The target is an HPI-like protease inhibitor from pomegranate (Punica granatum), with the sequence: MASIDNPGKSSWPELVGKNGGVAAATIIRENPNVFVEIIPPSVTMITSDYGFNRVRVFVDDCCVVTRVPTIG

Its binding site comprises a helix, a neighbouring strand and nearby loops. The starting design is an 89-residue minibinder: QFNFNGNPAIEKKLRRMVRIIRSLPPPAPEEIVDMMEGIVAIIQQGLDSEENRAFLREEIKALRKIAKKYPEMAKQIDEFIEILKEILQ

Modelled complex:
């Protein structure tokens, strides 16, 4: 019997090195309850709060993921 | 299936973009298909984030390079870019 309240995936270490769009598609498909915020290198200040349904995806100037995407 | 926040103009554009992805001449590289699907997914979640809008503008540059590298899908990629530009206006 499938659980309606499946805890979703919260960390995507396999996406480091992937294109940011590829990463966003994967994250949303694997946990449809999160929203993705792409953080390009021009953004130097981000809030230190914790977002329960937020995944920040840090990319370099080639749109390549540089940190493990994680809920927070 | 998606229901983008009830904005019918954007929903129509997203449907056109999905049709373009599905129309890419085979064998379309998986990375290109995934990249284009990722663009659609970001738009589907909403465009309130200026960071996501800026990222999508950078993805247009990447798509242009792909169209040059893969002339067989350039028409579809250019059409996808034009729709994306309309959304980002």
């Amino acid at each position: 019997m499938a659980s309606i309240d499946n805890p979703g995936k919260s960390s995507w270490p396999e996406l480091v090195g992937k294109n940011g769009g590829v990463a966003a598609a994967t994250i949303i498909r694997e946990n449809p309850n999160v929203f993705v915020e792409i953080i390009p290198p021009s953004v130097t200040m981000i809030t230190s709060d914790y977002g329960f349904n937020r995944v920040r995806v840090f990319v370099d100037d080639c749109c390549v993921v540089t940190r493990v995407p994680t809920i927070g | 299936q998606f229901n983008f926040n009830g904005n019918p103009a954007i929903e129509k554009k997203l449907r056109r973009m999905v049709r373009i992805i599905r129309s890419l001449p085979p064998p379309a590289p998986e990375e290109i298909v995934d990249m284009m699907e990722g663009i659609v997914a970001i738009i589907q979640q909403g465009l309130d984030s200026e960071e996501n809008r800026a990222f999508l503008r950078e993805e247009i540059k990447a798509l242009r390079k792909i169209a040059k590298k893969y002339p067989e899908m350039a028409k579809q990629i250019d059409e996808f870019i034009e729709i994306l530009k309309e959304i980002l206006q």

All structures and binding effects described here are computed rather than measured. The target's helix includes Gly20 to Ile28, and its strand includes Phe35 to Ile39. The binder meets the site with Asp34, Met35, Ile42 and Gln45 of helix 2, and Glu51, Asn52, Phe55, Glu58 and Glu59 of helix 3. Each substitution is made in the working design, the best binder sequence so far, which changes only when a variant improves on it.

In helix 3, p.Phe55Ile gives a poorer predicted binder. Phenylalanine lies against the target's Gly20, Gly21, Ile38 and Cys63, whereas the variant cannot be placed reliably. A broad ring probably covers this glycine-lined surface better than a smaller, branched side chain.

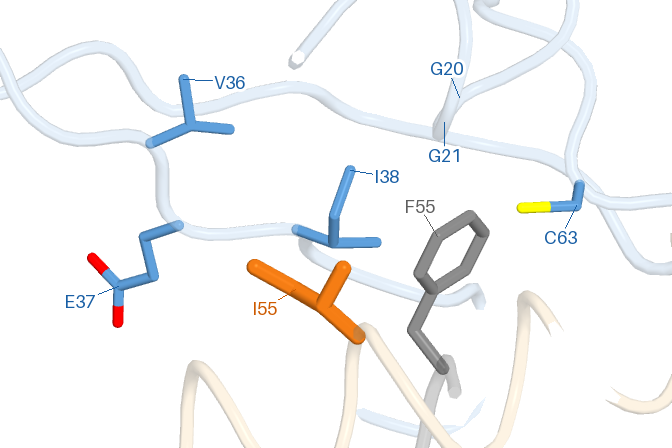
The p.Phe55Ile substitution, with the old side chain gray, the new one orange, and target residues including Gly20, Gly21, Ile38 and Cys63 blue. Each close-up shows one of several predicted models, with close polar atoms joined by dashes; a bond that most other predictions lack is treated as absent in the text.

The helix 2 variant p.Met35Asp is a comparable predicted binder. Methionine rests on the target's Asn19, while aspartate only grazes Asn19, Gly21 and Val22. Binder Glu59 also loses its hydrogen bonds to the target, and the contacts do not explain why these losses are tolerated.

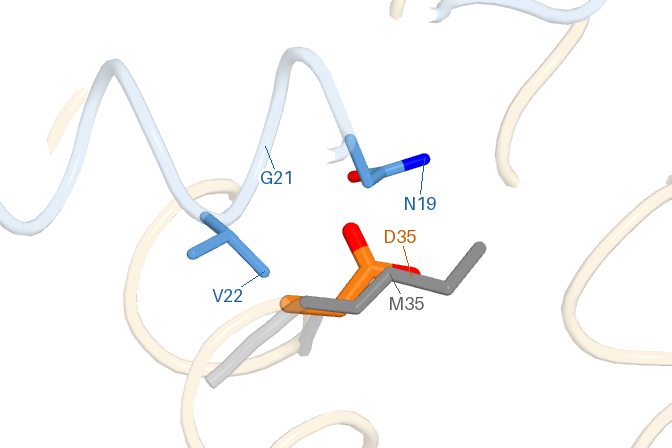
The p.Met35Asp substitution beside target Asn19, Gly21 and Val22.

With p.Glu59Asn, in helix 3, the design is a poorer predicted binder. Glutamate hydrogen-bonds to the target's Asn19 and the backbone of Gly21; with the shorter, neutral asparagine, the binding arrangement is uncertain. Lost reach or charge may be responsible.

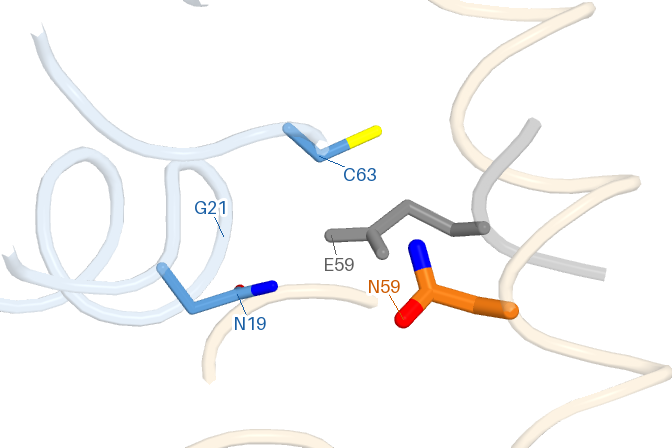
The p.Glu59Asn substitution with target Asn19, Gly21 and Cys63.

At the same position, p.Glu59Val also yields a poorer predicted binder, with no dependable pose. Valine's side chain cannot hydrogen-bond and, like asparagine, is short and uncharged. A long acidic residue may suit the start of the target's helix, where backbone amides are typically exposed.

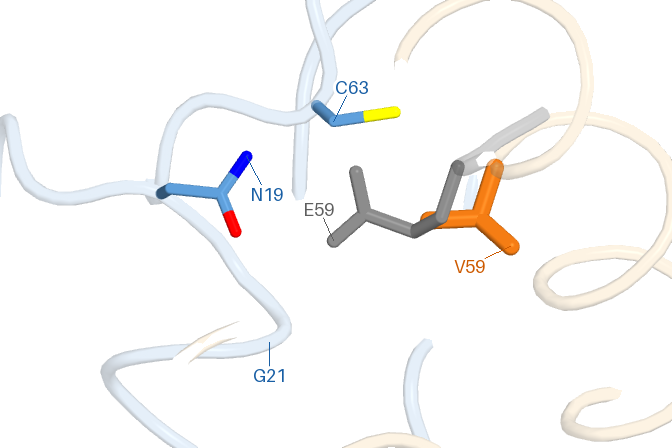
The p.Glu59Val substitution with target Asn19, Gly21 and Cys63.

The variant p.Gln45Tyr, in helix 2, is a poorer predicted binder. Glutamine sits against the target's Phe35 and Val36 and hydrogen-bonds to the Val36 backbone. The variant has no well-defined placement, perhaps because a rigid ring cannot reproduce the amide's fit against the strand.

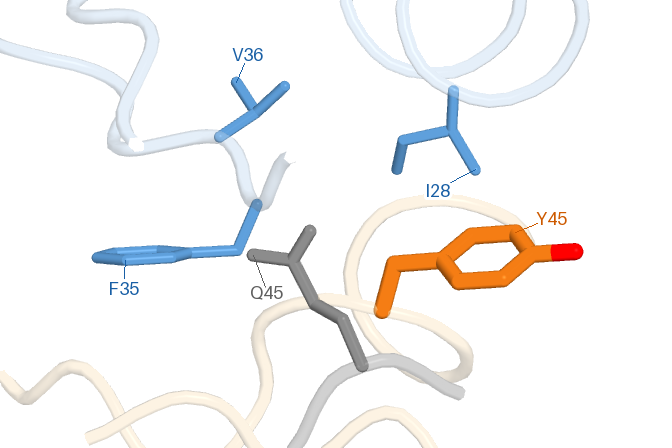
The p.Gln45Tyr substitution near target Ile28, Phe35 and Val36.

In helix 1, p.Val18Ile leaves predicted binding essentially unchanged. Neither side chain contacts the target consistently. Binder Ile42 loses its packing against target Ile38, without evident cost.

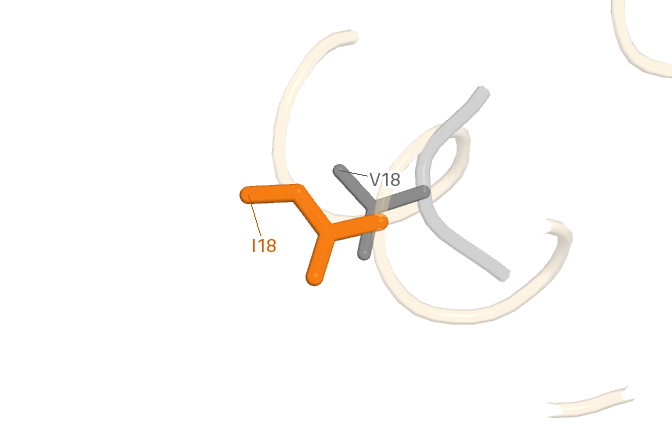
The p.Val18Ile substitution, with no target residue close enough to draw.

Introducing p.Gln45Trp makes a far poorer predicted binder, and the complex cannot be modelled with confidence. As with tyrosine, an aromatic ring replaces the amide that bonded to the target's Val36 backbone. The greater bulk of tryptophan may explain the larger penalty.

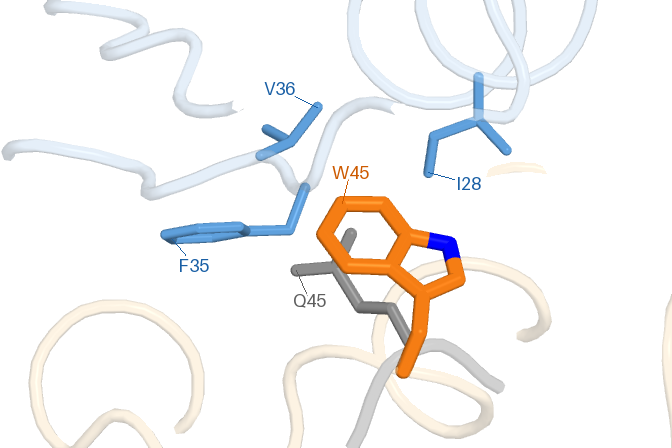
The p.Gln45Trp variant laid onto the working design's pose, with target Ile28, Phe35 and Val36.

The helix 3 variant p.Ala62Val is a far better predicted binder and becomes the working design. Alanine has no persistent target contact, but valine reaches the target's Cys63. Binder Gln45 and Glu59 gain packing against target Ile28 and Cys63 respectively, while binder Glu51 leaves target Pro40. The added methyl groups probably fill space and extend the nonpolar interface.

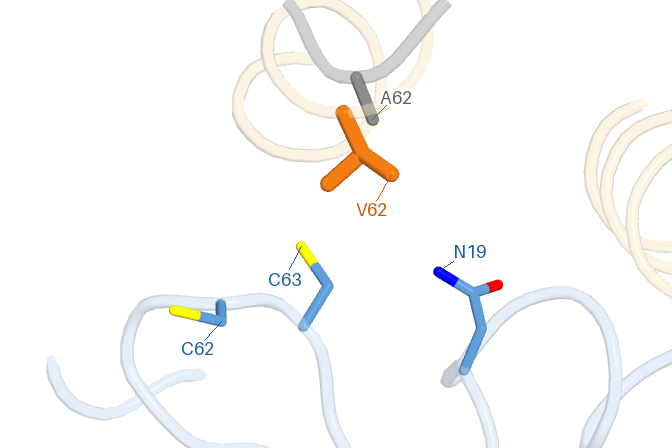
The p.Ala62Val substitution beside target Asn19, Cys62 and Cys63.

On this background, p.Met35Leu produces a far poorer predicted binder. Packing on the target's Asn19 gives way to glancing contact with Asn19, Gly21 and Val22. Binder Asn52 loses its hydrogen bond to the target's Val36 backbone, and binder Gln45 parts from target Ile28. A new salt bridge from binder Asp34 to target Arg29 does not compensate, nor does binder Glu51 moving away from target Glu37 and back against Pro40. Since aspartate was tolerated earlier with equally light contact, leucine may act by shifting the wider interface.

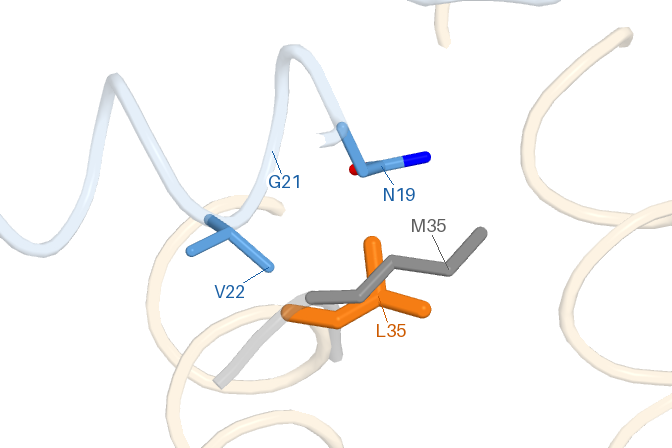
The p.Met35Leu substitution beside target Asn19, Gly21 and Val22.

In the loop between helices 2 and 3, p.Ser49Asn gives a better predicted binder and is carried forward. Serine only brushes the target's Phe35 and Glu37, whereas asparagine lies against Phe35 and hydrogen-bonds to Glu37. Its extra reach appears to help here, although binder Glu59 loses its packing on target Cys63.

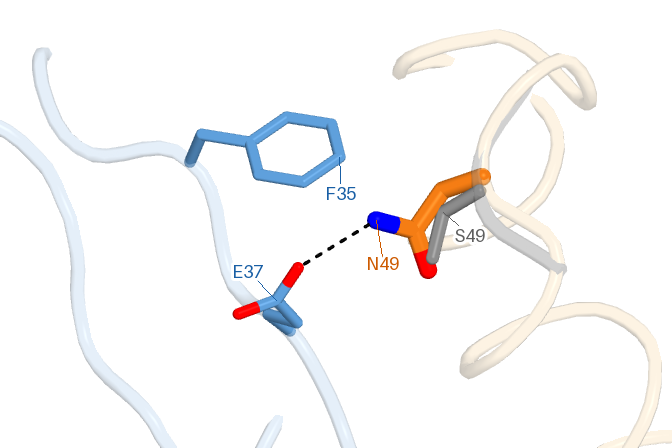
The p.Ser49Asn substitution with target Phe35 and Glu37.

The variant p.Glu58Met, in helix 3, is a similar predicted binder to the working design. Glutamate by now scarcely meets the target's Cys63, while methionine covers Pro40, Asp61 and Cys63. Neighbouring packing rearranges, and the hydrogen bond from binder Asn49 to target Glu37 disappears, so gains and losses may cancel.

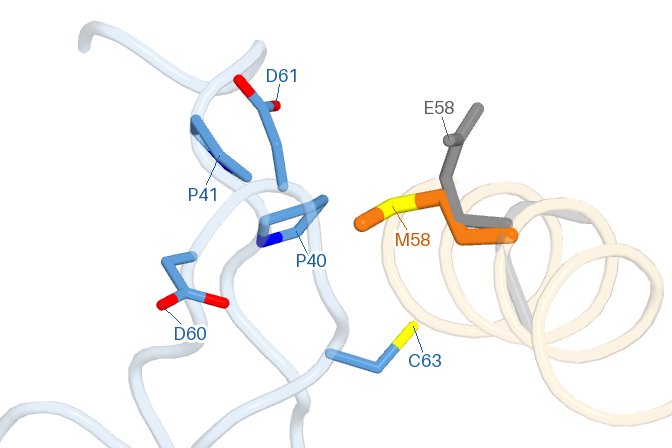
The p.Glu58Met substitution among target residues including Pro40, Asp61 and Cys63.

With p.Glu58Ser, the design is a poorer predicted binder. Serine, like glutamate, only skims target Cys63. Binder Glu59 regains that residue, but binder Asn49 loses its bond to target Glu37, and binder Glu51 its packing on target Ile39. Methionine incurred the same losses, so serine may suffer from adding no packing of its own.

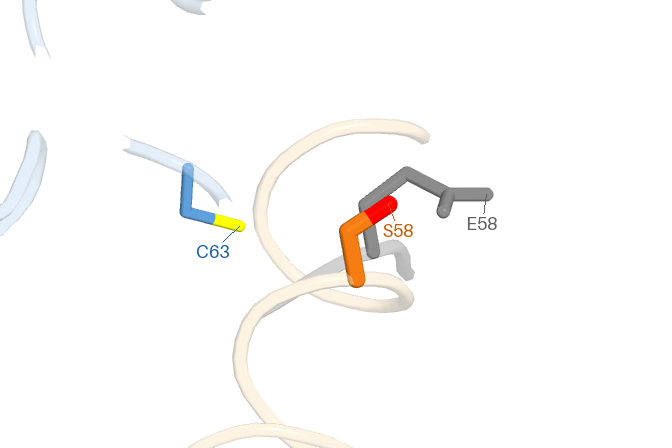
The p.Glu58Ser substitution beside target Cys63.

In helix 2, p.Gly38Arg results in a far poorer predicted binder. Glycine lightly contacts the target's Gly21, Ala24 and Ala25, and no reliable pose emerges with arginine. The helices probably approach too closely to admit a long side chain.

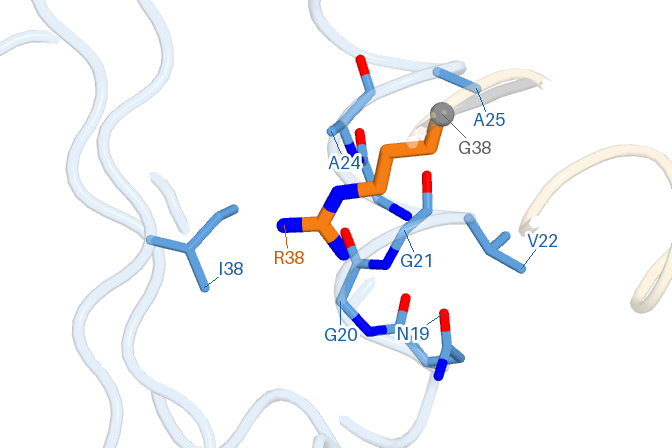
The p.Gly38Arg variant laid onto the working design's pose, with target residues including Gly21, Ala24 and Ala25.

The helix 3 variant p.Glu51Ala is a better predicted binder and becomes the working design. Glutamate lies against the target's Glu37, Ile39 and Val43, bringing like charges together. Alanine keeps contact with Glu37 and Val43, and presumably relieves the repulsion. Binder Asn49 now also packs against target Glu37, and binder Phe55 trades target Gly21 for Pro40.

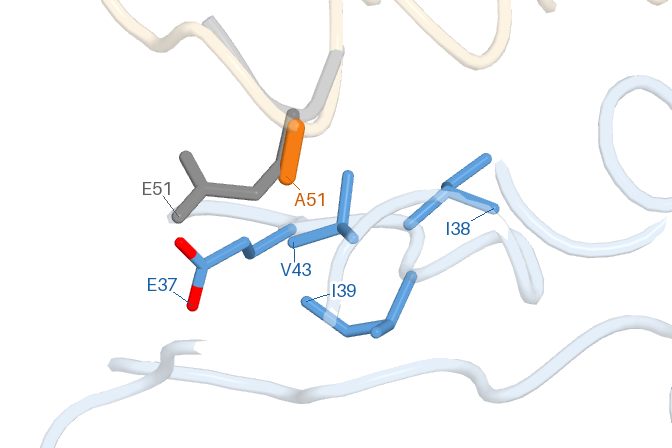
The p.Glu51Ala substitution with target Glu37, Ile38, Ile39 and Val43.

After p.Glu58Asp, predicted binding is about the same. Aspartate preserves the charge and stays peripheral, grazing target Pro40 as well as Cys63, while binder Phe55 recovers its contact with target Gly21.

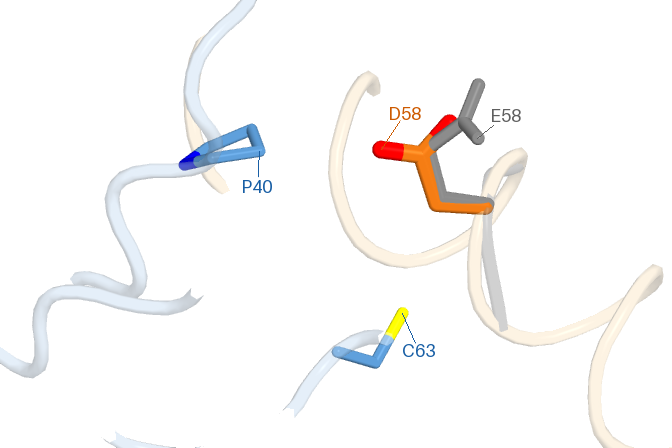
The p.Glu58Asp substitution near target Pro40 and Cys63.

The variant p.Gly38Gln is a far poorer predicted binder. The light contacts with the target's Gly21, Ala24 and Ala25 give way to an uncertain pose. Because neutral glutamine fares as arginine did, size is a likelier cause than charge.

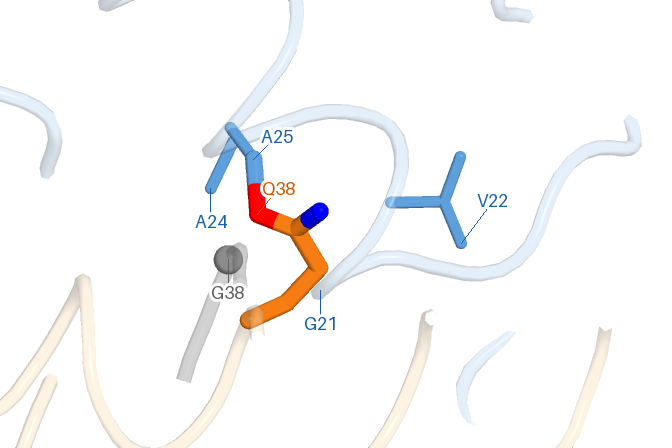
The p.Gly38Gln substitution with target Gly21, Val22, Ala24 and Ala25.

One turn further along helix 2, p.Ala41Met gives a comparable predicted binder. Alanine hardly reaches the target's Ile28, whereas methionine lies across Ala25, Ile28 and Arg29, and binder Asp34 and Glu37 form salt bridges with target Arg29. Why these added contacts bring no advantage is unclear.

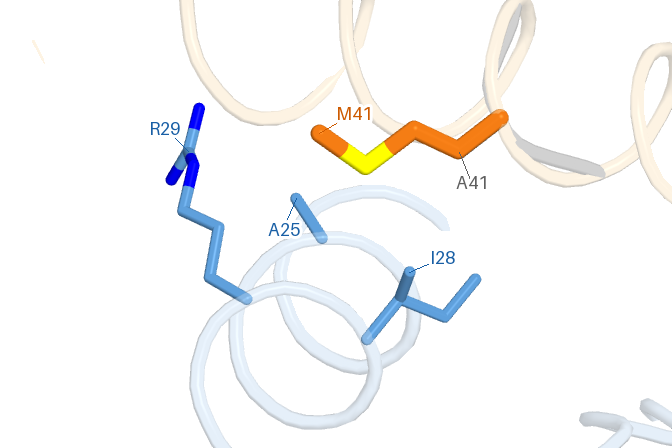
The p.Ala41Met substitution beside target Ala25, Ile28 and Arg29.

The loop reversion p.Asn49Ser is a roughly equivalent predicted binder. Serine gives up packing on the target's Glu37 but keeps the hydrogen bond to it and the contact with Phe35. Asparagine's earlier advantage thus seems to depend on context, possibly on the glutamate then at binder position 51.

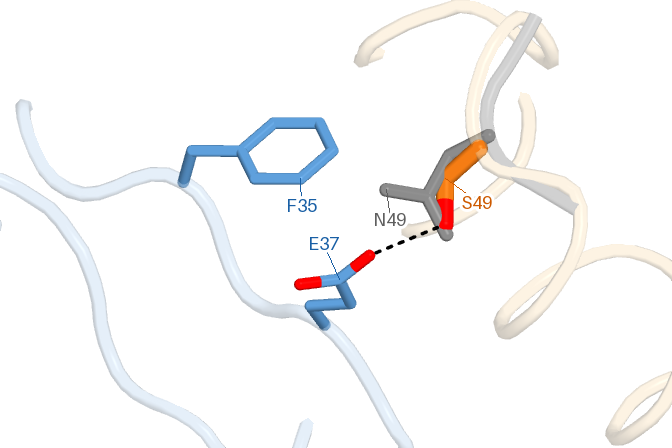
The p.Asn49Ser substitution with target Phe35 and Glu37.

At the same position, p.Asn49Tyr leaves predicted binding much as it was. Tyrosine loses the contact with target Phe35 and the hydrogen bond to Glu37, and rests against the target's Val36, Glu37 and Arg54. This packing may offset the losses.

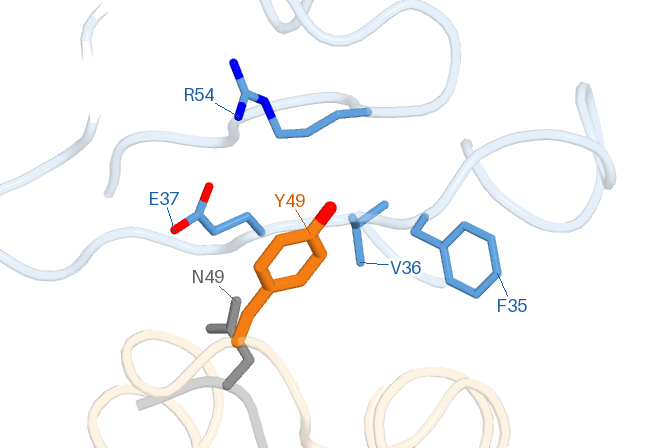
The p.Asn49Tyr substitution with target Phe35, Val36, Glu37 and Arg54.

The best design overall carries p.Ser49Asn, p.Glu51Ala and p.Ala62Val. It is a far better predicted binder than the starting design, and its interface is modelled with confidence. Its sequence is: QFNFNGNPAIEKKLRRMVRIIRSLPPPAPEEIVDMMEGIVAIIQQGLDNEANRAFLREEIKVLRKIAKKYPEMAKQIDEFIEILKEILQ

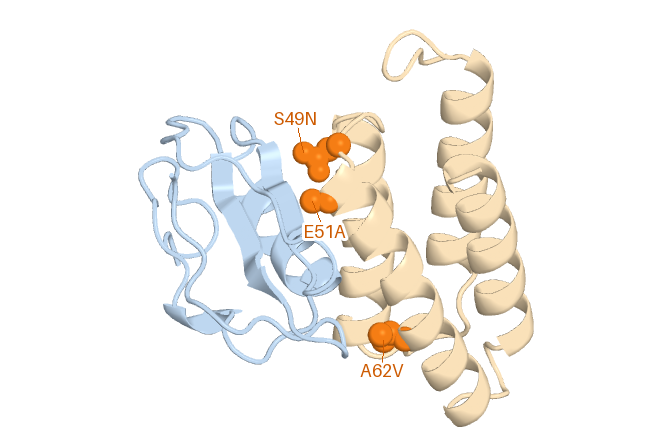
The final complex, with the target pale blue, the binder pale orange, and side chains that differ from the start as orange spheres.

The predictions favor a binder that combines hydrogen bonds to the target's backbone with close nonpolar packing. Along the target's strand, the amides of binder Gln45 and Asn52 bond to the Val36 backbone, and Asn52 also to that of Ile38. Near the start of the target's helix, the preference is for an aromatic ring at binder position 55 and a long acidic side chain at 59. Valine at 62 reaches target Cys63, while binder Asp34, Met35 and Ile42 supply further packing. Beside target Glu37, a small neutral residue is favored at 51, and once it is present, position 49 accepts asparagine, serine or tyrosine.

The predictions disfavor long side chains in place of binder Gly38, aromatic rings at 45, isoleucine at 55, short neutral residues at 59, glutamate at 51, leucine at 35 and serine at 58. Extra contact alone is not enough, since methionine at 41 or 58 touches more of the target without improving predicted binding.